An aspartate at the end of a loop, just ahead of a helix, marked the site where an antibody Fv met its target, PqqA binding protein. Every structure and outcome described here came from a model's prediction, not from an experiment.

Target sequence: MSAAPARSAEGTRLPAHAASTPPPLPDASVPALPRGVRLHHDRVRQTWVLLAPERVLKLDAVGLAVLERVDGARTFGAIVDDLAAAYNAPREQIAADASRFLDGLIARRMVDLAR

Starting Fv: VH: EVQLVESGGGLVQPGGSLRLSCAASGFTFSDYNMNWVRQAPGKGLEWVGEIWTKKYNYTTHYAESVKGRFTISRDDSKNSLYLQMNSLKTEDTAVYYCARRLPFTFGGSKGPGGLDPWGQGTTVTVSS VL: DIVMTQTPLSLSVTPGQPASISCKSSQSLLSLFGGSYLNWVLQKPGQSPQRLIYEASNRDSGVPDRFSGSGSGTDFTLKISRVEAEDVGVYYCMQDNLIITFGQGTKLEIK

This is the structural model for those sequences.
């Protein structure tokens, strides 16, 4: 596949079998928060949000766990390894779930790949 | 054996202060978020607050009912969790438990979650 | 904060009969990874609370298989297929998405 990734085609809702399992981000990918996007702890409301210029995304515990590791320096593979160890969970499951989460944020321009 | 043992409970007057301790053993204390939960006489469980690990700069969260009056701290070198209670009110009368927060489970994974273990509790009575 | 509502608040059961406890949350407890931030906690008379079920349906070590949890999103159920005398106590649902909140508790008694 030399063309741009078919992410929009893979975004179609499919049954929960092989057709609904897009490939994970490559381990060598380096996720980053774009300019103007930051992780923020609202101490008054005791919530965590991903702040962007035109939107705010409320984070749950697992979303926070992923995004606090997104620093523009660590590879996706390193993020997955750290999560698997910290949460005593299968690496392959973490990779699939974290990749799906980050792909959604990439589509919303709240995460990009630094190289 | 994983154990948590609370201490420092007692009788105190309204407006007073008290400091609770929780001694941990049998696990790597510094790896876990730690919690206080209380239970007023004849009532249900009420979460008091949580302190995170050094990796997260010991970030704390509190129930609204205690925010500004209670402070959670920890000393990882002593495997100890603390609750400093100031400006105590009669409604703070309860058994206070410490509890270990287990890591969140990641979608369908068979991992631990919730609070485990709990200590035996220490009783705080706030009355005139 | 996420409010947890249990029904019933009290339950009196003949030994050997089933019991069912409902827990509803004011917000979805579905994680972004598809799991649930829902736990069940049991406090037996005169004892400290103990974890019973985590992630809605997983029994803690040593919990008999007559206990089962189910549900997702906002509606959760704890079932005991055959109640025994040792099951008496107060059952709490508990959400653990960042801050923690408990349901009011359901007192289970033998009649």
């Amino acid at each position: 596949m030399s063309a741009a990734p078919a992410r929009s085609a893979e975004g179609t809702r499919l049954p929960a079998h092989a057709a609904s399992t897009p490939p994970p981000l490559p381990d060598a990918s380096v996720p980053a928060l774009p300019r103007g996007v930051r992780l923020h702890h609202d101490r008054v409301r005791q919530t965590w949000v991903l702040l962007a210029p035109e939107r705010v995304l409320k984070l749950d515990a697992v979303g926070l766990a992923v995004l606090e590791r997104v620093d523009g320096a660590r590879t996706f593979g390193a993020i997955v390894d750290d999560l698997a160890a910290a949460y005593n969970a299968p690496r392959e499951q973490i990779a699939a779930d974290a990749s799906r989460f980050l792909d959604g944020l990439i589509a919303r321009r709240m995460v990009d790949l630094a190289r | 054996e994983v154990q948590l043992v609370e201490s420092g409970g007692g009788l105190v007057q309204p407006g007073g202060s008290l400091r609770l301790s929780c001694a941990a053993s049998g696990f790597t204390f510094s790896d876990y978020n730690m919690n206080w939960v209380r239970q007023a006489p004849g009532k249900g469980l009420e979460w008091v607050g949580e302190i995170w690990t050094k990796k997260y700069n010991y970030t704390t969260h509190y129930a609204e009912s205690v925010k500004g009056r209670f402070t959670i701290s920890r000393d990882d070198s002593k495997n100890s969790l603390y609750l400093q209670m100031n400006s105590l009110k009669t409604e703070d009368t309860a058994v206070y438990y410490c509890a270990r927060r287990l890591p969140f489970t990641f979608g369908g994974s068979k991992g631990p979650g919730g609070l485990d273990p709990w200590g035996q509790g220490t009783t705080v009575t706030v009355s005139s | 904060d996420i409010v947890m509502t249990q029904t019933p608040l009290s339950l009196s059961v003949t030994p050997g009969q089933p019991a069912s406890i409902s827990c509803k949350s004011s917000q979805s407890l579905l994680s972004l990874f598809g799991g649930s931030y829902l736990n069940w906690v049991l406090q037996k008379p005169g004892q400290s609370p103990q974890r019973l079920i985590y992630e809605a349906s997983n029994r803690d070590s040593g919990v008999p298989d007559r206990f089962s949890g189910s549900g997702s999103g906002t509606d959760f159920t704890l079932k005991i297929s055959r109640v025994e005398a040792e099951d008496v106590g107060v059952y709490y649902c508990m959400q653990d998405n960042l801050i923690i909140t408990f349901g009011q508790g359901t007192k289970l008694e033998i009649k």

Antibody residues carry the label VH or VL and are numbered sequentially along each chain, not by an antibody scheme. Residues without a chain label belong to the target.

That aspartate was D60. In the starting model, VL loops surrounded it and its neighbors A61 and V62, while CDR-H3 lay against Y87. CDR-H2 and the nearby VH framework reached E68, W48, Q46 and H41. This design served as the first lead.

## Variant 1: VL L30W/Y37R

Relative to the starting design, VL L30W/Y37R was predicted to strongly disfavor complex formation. In CDR-L1, VL L30 had only grazed D60, whereas VL Y37 had packed against D60 and A61 and hydrogen-bonded to D60 and the backbone of A61 and V62. The variant could not be placed reliably. Arginine might seem a natural partner for aspartate, but it may have been a poor replacement for a closely fitted ring. The tryptophan could also have contributed, and neither was kept.

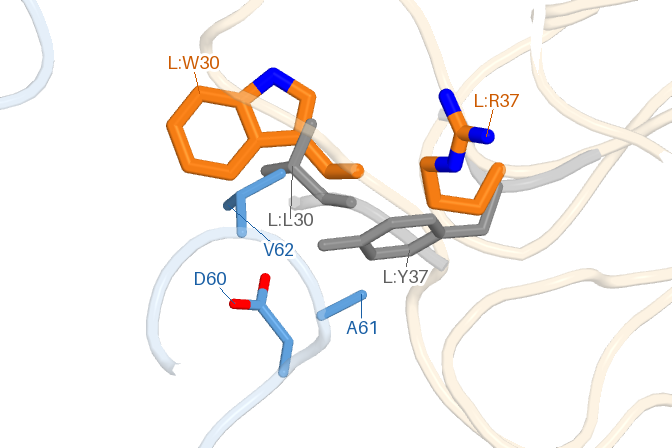
VL L30W/Y37R is overlaid on the earlier pose beside D60, A61 and V62, with old side chains gray, new ones orange and target residues blue. In every panel, a dashed line is a polar contact in that particular model; only those that persist from model to model count as bonds in the text.

## Variant 2: VH K55T/Y56F

Modeling suggested that VH K55T/Y56F greatly loosened binding versus the current lead. In CDR-H2, VH K55 had formed a salt bridge with D82, despite lying near the similarly charged R69, and VH Y56 had packed against E68 and hydrogen-bonded to it. The pair removed a charge and a hydroxyl facing acidic residues, but no dependable pose emerged to show which mattered. The lead stood.

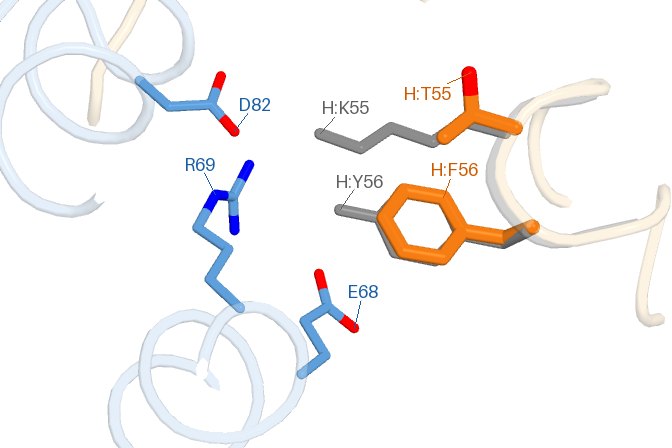
VH K55T/Y56F is overlaid on the earlier pose near E68, R69 and D82.

## Variant 3: VL L32S

VL L32S probably improved binding, according to the prediction. The CDR-L1 leucine had rested against D60 and F101 and hydrogen-bonded to D60 through its backbone. Serine kept that bond and the F101 contact while adding a side-chain hydrogen bond to D60. A small hydroxyl plausibly suited the carboxylate better than a hydrocarbon did. Elsewhere, VH S109 gained contact with A89. This variant became the current lead.

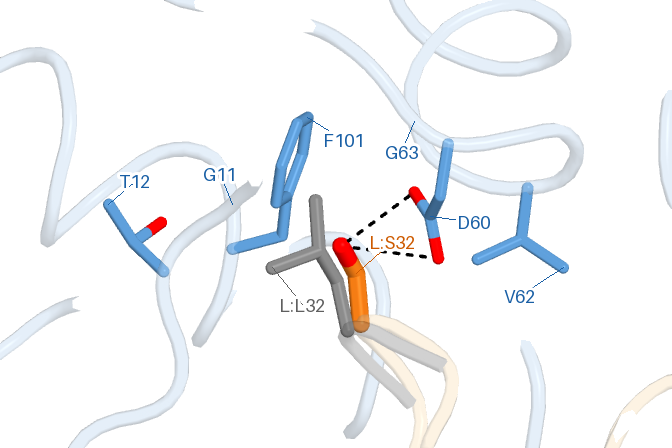
VL L32S is shown with target residues including D60, V62 and F101.

## Variant 4: VH F104L

Relative to the current lead, VH F104L seemed to disfavor complex formation in the model. The CDR-H3 phenylalanine had packed against A61 and Y87, and leucine touched both plus V62, so local contacts did not explain the decline. The pose also shifted, and the lead's salt bridge from VH K55 to E68 disappeared, along with packing between VH T59 and H41. Leucine was not retained.

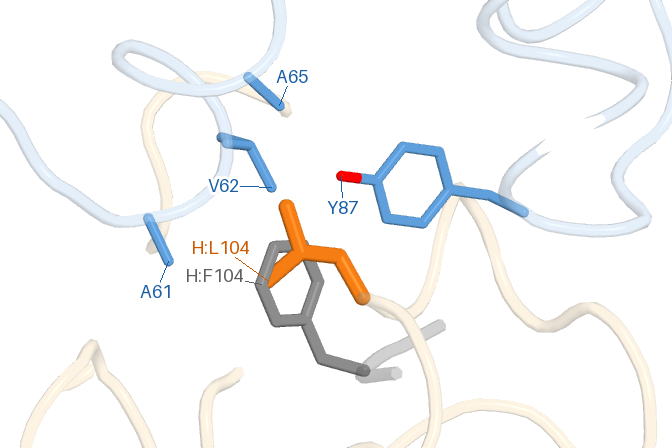
VH F104L is shown with A61, V62, A65 and Y87.

## Variant 5: VH Y56V/S109G

The modeled complex suggested that VH Y56V/S109G left binding essentially unchanged. Valine only brushed E68, losing the tyrosine's hydrogen bond. In CDR-H3, glycine gave up the serine's contact with A89 and its hydrogen bonds to the backbone of Y87 and N88. The VH K55 bridge to E68 and the VH T59 contact vanished again. These interactions were apparently dispensable here, or their loss was offset. The lead stayed as it was.

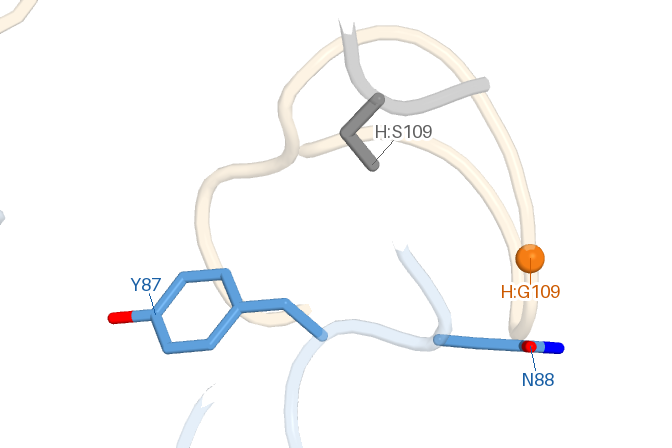
VH S109G is shown near Y87 and N88, with the old binder overlaid on the new pose.

## Variant 6: VH Y56R/F104P

VH Y56R/F104P was predicted to improve binding. Arginine replaced the tyrosine's hydrogen bond to E68 with a salt bridge, while VH K55 lost its own bridge to E68 and VH T59 left H41. Proline kept the phenylalanine's contacts with A61 and Y87 and added V62. Better charge pairing, a stiffer CDR-H3 or both may have helped. The two substitutions entered the current lead together.

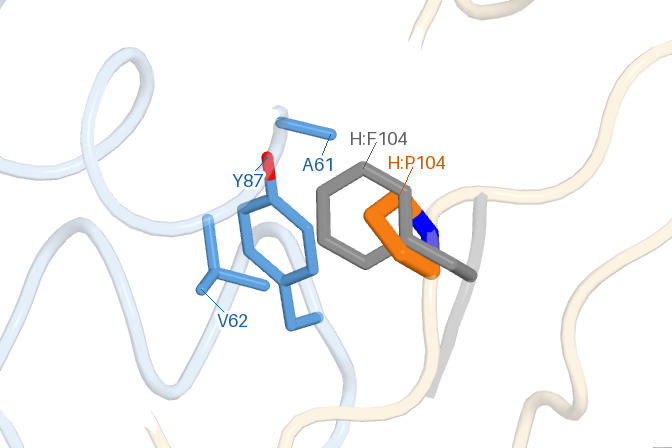
VH F104P is shown with A61, V62 and Y87.

## Variant 7: VL N97R

Compared with the current lead, VL N97R was computed to disfavor complex formation severely. The CDR-L3 asparagine had nestled against D60 and hydrogen-bonded to the A61 backbone. With arginine, the model found no convincing arrangement. The long side chain may have lacked room, however attractive its charge looked beside D60, and it was dropped.

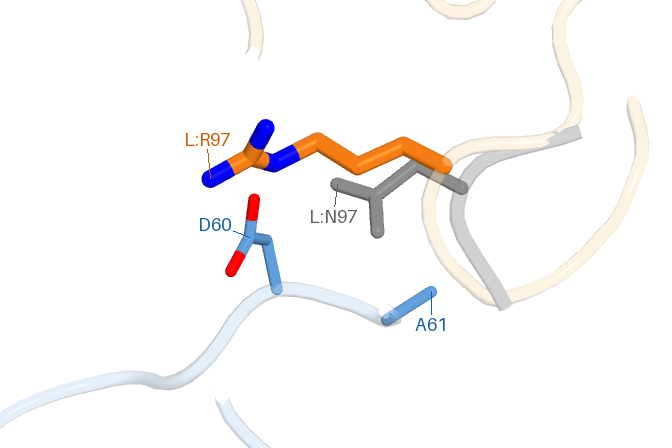
VL N97R is overlaid on the earlier pose beside D60 and A61.

## Variant 8: VH S109F/VL Y37D

Modeling suggested that VH S109F/VL Y37D sharply loosened binding. VH S109 had touched A89 and VL Y37 had engaged D60 through V62, but the variant's placement was too uncertain to read new contacts. Aspartate removed the ring and would have brought a negative charge toward D60, a likely liability, although the bulky phenylalanine could have shared the blame. Neither was carried forward.

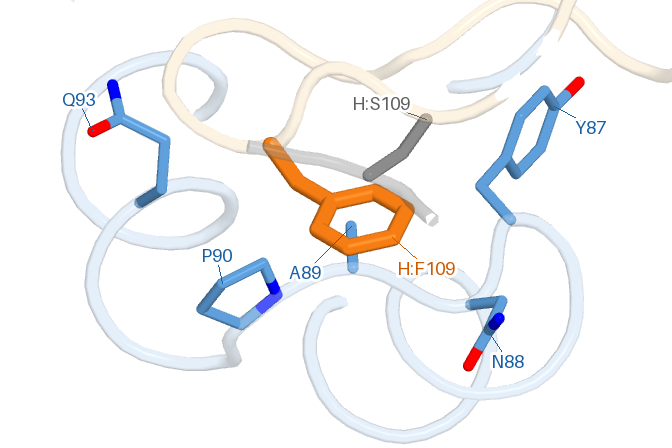
VH S109F is overlaid on the earlier pose near Y87, N88, A89, P90 and Q93.

## Variant 9: VH P104L/VL F33D

VH P104L/VL F33D was expected to impair binding greatly. Leucine touched the same residues as proline. In CDR-L1, however, VL F33 had occupied a largely hydrophobic patch formed by V62, V66, D97, A98 and F101. Aspartate retained only V62 and D97 and put its charge close to that of D97. Lost packing and repulsion offered a reasonable explanation, though leucine had also fared poorly in variant 4. VL Y37 gained packing against V62, but the lead was unchanged.

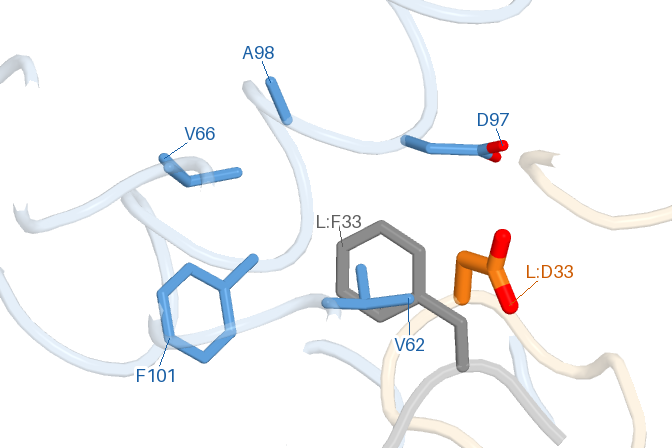
VL F33D is shown with V62, V66, D97, A98 and F101.

## Variant 10: VH S109L/VL Y37W

Relative to the current lead, VH S109L/VL Y37W seemed to disfavor the predicted complex. Leucine touched P90 where serine had touched A89. Tryptophan still hydrogen-bonded to D60 and packed along D60, A61 and V62, but it lacked the tyrosine's bonds to the target backbone. Backbone groups at the start of a helix often need polar partners, so that loss may have mattered, though it was not tested alone. The pair was set aside.

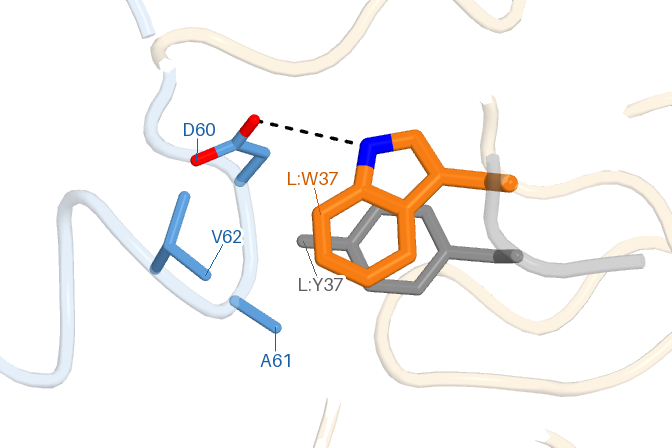
VL Y37W is shown with D60, A61 and V62.

## Variant 11: VH P103G/P112M

The modeled complex suggested that VH P103G/P112M tightened binding versus the current lead. Glycine surrendered most of the packing between VH P103 and Y87. Methionine reached Y87 and N88 from a position that had made no steady contact, and the VH K110 backbone gained a hydrogen bond to N88. Removing the prolines may have let CDR-H3 settle against this target loop. Both substitutions joined the current lead.

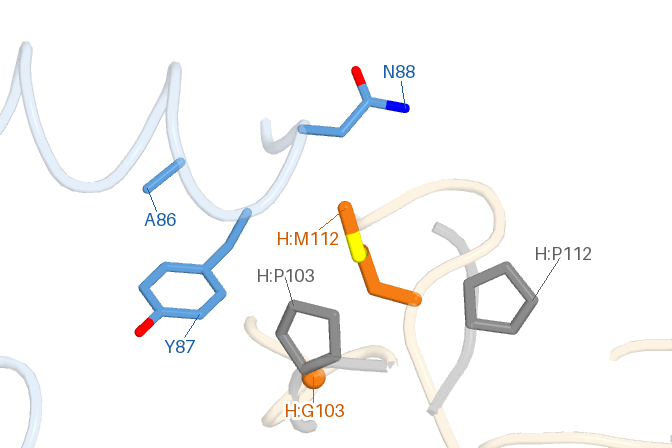
VH P103G/P112M is shown with A86, Y87 and N88.

## Variant 12: VL N97D

VL N97D probably made no appreciable difference to predicted binding. Like asparagine, aspartate lay against D60 and hydrogen-bonded to the A61 backbone. Its tolerance beside another acid, set against the arginine result, suggested that size and hydrogen-bond geometry mattered more here than complementary charge. The lead kept asparagine.

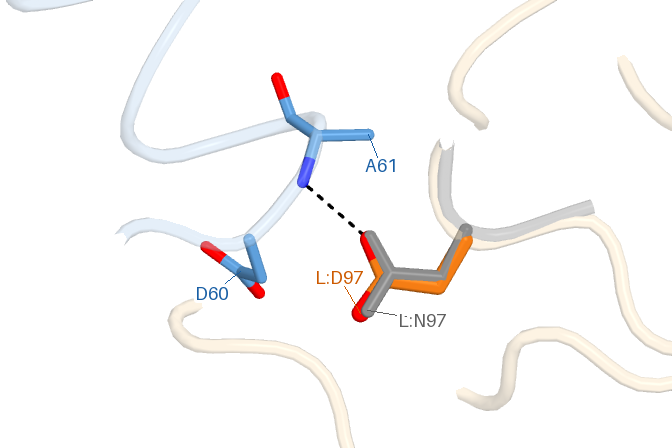
VL N97D is shown with D60 and A61.

## Variant 13: VH M112N/VL Y37K

Against the current lead, VH M112N/VL Y37K was predicted to disfavor complex formation heavily. The pair removed both the methionine lying against Y87 and N88 and the tyrosine engaging D60 through V62, and no trustworthy pose remained. Either loss could have been responsible, although the result echoed the earlier variants with a charge at VL 37. Both were discarded.

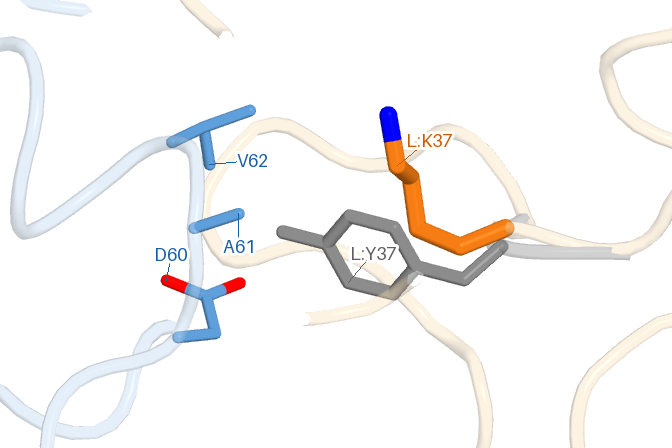
VL Y37K is overlaid on the earlier pose beside D60, A61 and V62.

## Variant 14: VH G103E

The modeled complex suggested that VH G103E loosened binding. Glutamate packed against Y87, which glycine had scarcely reached, and VL I99 gained contact with Q46. However, VH P104 lost V62 and Y87, and VH K110 lost its backbone-to-backbone hydrogen bond with N88. The larger, charged side chain seemed to gain its contact at its neighbors' expense, and glycine stayed.

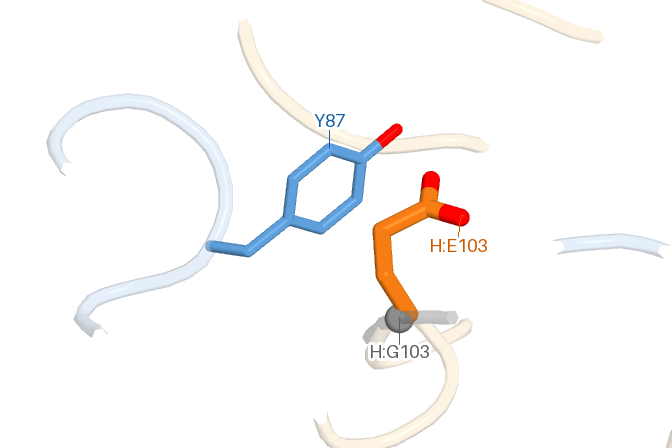
VH G103E is shown with Y87.

## What the predictions favored

The best design overall was variant 11, which carried VL L32S and VH Y56R/P103G/F104P/P112M. It was predicted to bind far better than the starting Fv, with a confidently modeled interface.

Final Fv: VH: EVQLVESGGGLVQPGGSLRLSCAASGFTFSDYNMNWVRQAPGKGLEWVGEIWTKKRNYTTHYAESVKGRFTISRDDSKNSLYLQMNSLKTEDTAVYYCARRLGPTFGGSKGMGGLDPWGQGTTVTVSS VL: DIVMTQTPLSLSVTPGQPASISCKSSQSLLSSFGGSYLNWVLQKPGQSPQRLIYEASNRDSGVPDRFSGSGSGTDFTLKISRVEAEDVGVYYCMQDNLIITFGQGTKLEIK

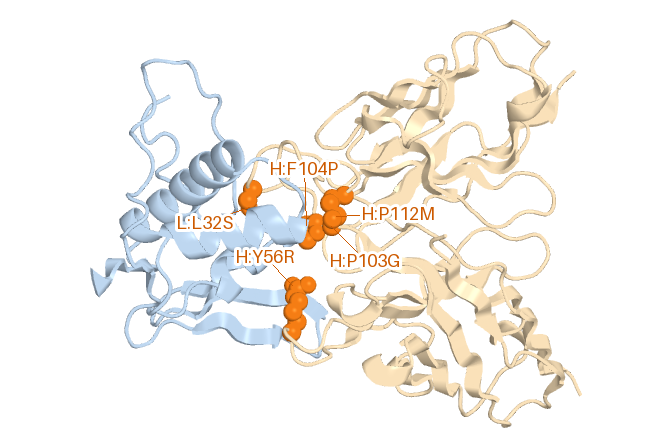
The whole final complex is shown with the target pale blue, the binder pale orange and side chains that differ from the start as orange spheres.

Around D60 and the adjoining helix backbone, the predictions favored well-fitted hydrogen-bonding groups: serine at VL 32, tyrosine at VL 37, and asparagine or aspartate at VL 97. Every variant replacing VL Y37 fared worse, though each carried a second substitution. The neighboring nonpolar surface appeared to suit an aromatic ring at VL 33.

Near Y87 and N88, the favored CDR-H3 combined glycine at VH 103, proline at VH 104 and methionine at VH 112, while arginine at VH 56 paired with E68. These arrived in pairs, so their individual contributions remained unresolved. VH W52, VH H61, VH Y62, VH K67, VH F106 and VL L98 also supported the interface but were never varied.

The predictions argued against leucine at VH 104, glutamate at VH 103 and, less directly, an acid at VL 33. They also discouraged placing long, positive side chains at VL 37 or VL 97 simply because D60 was close: at those positions, shape and hydrogen bonding seemed to count for more than opposite charge.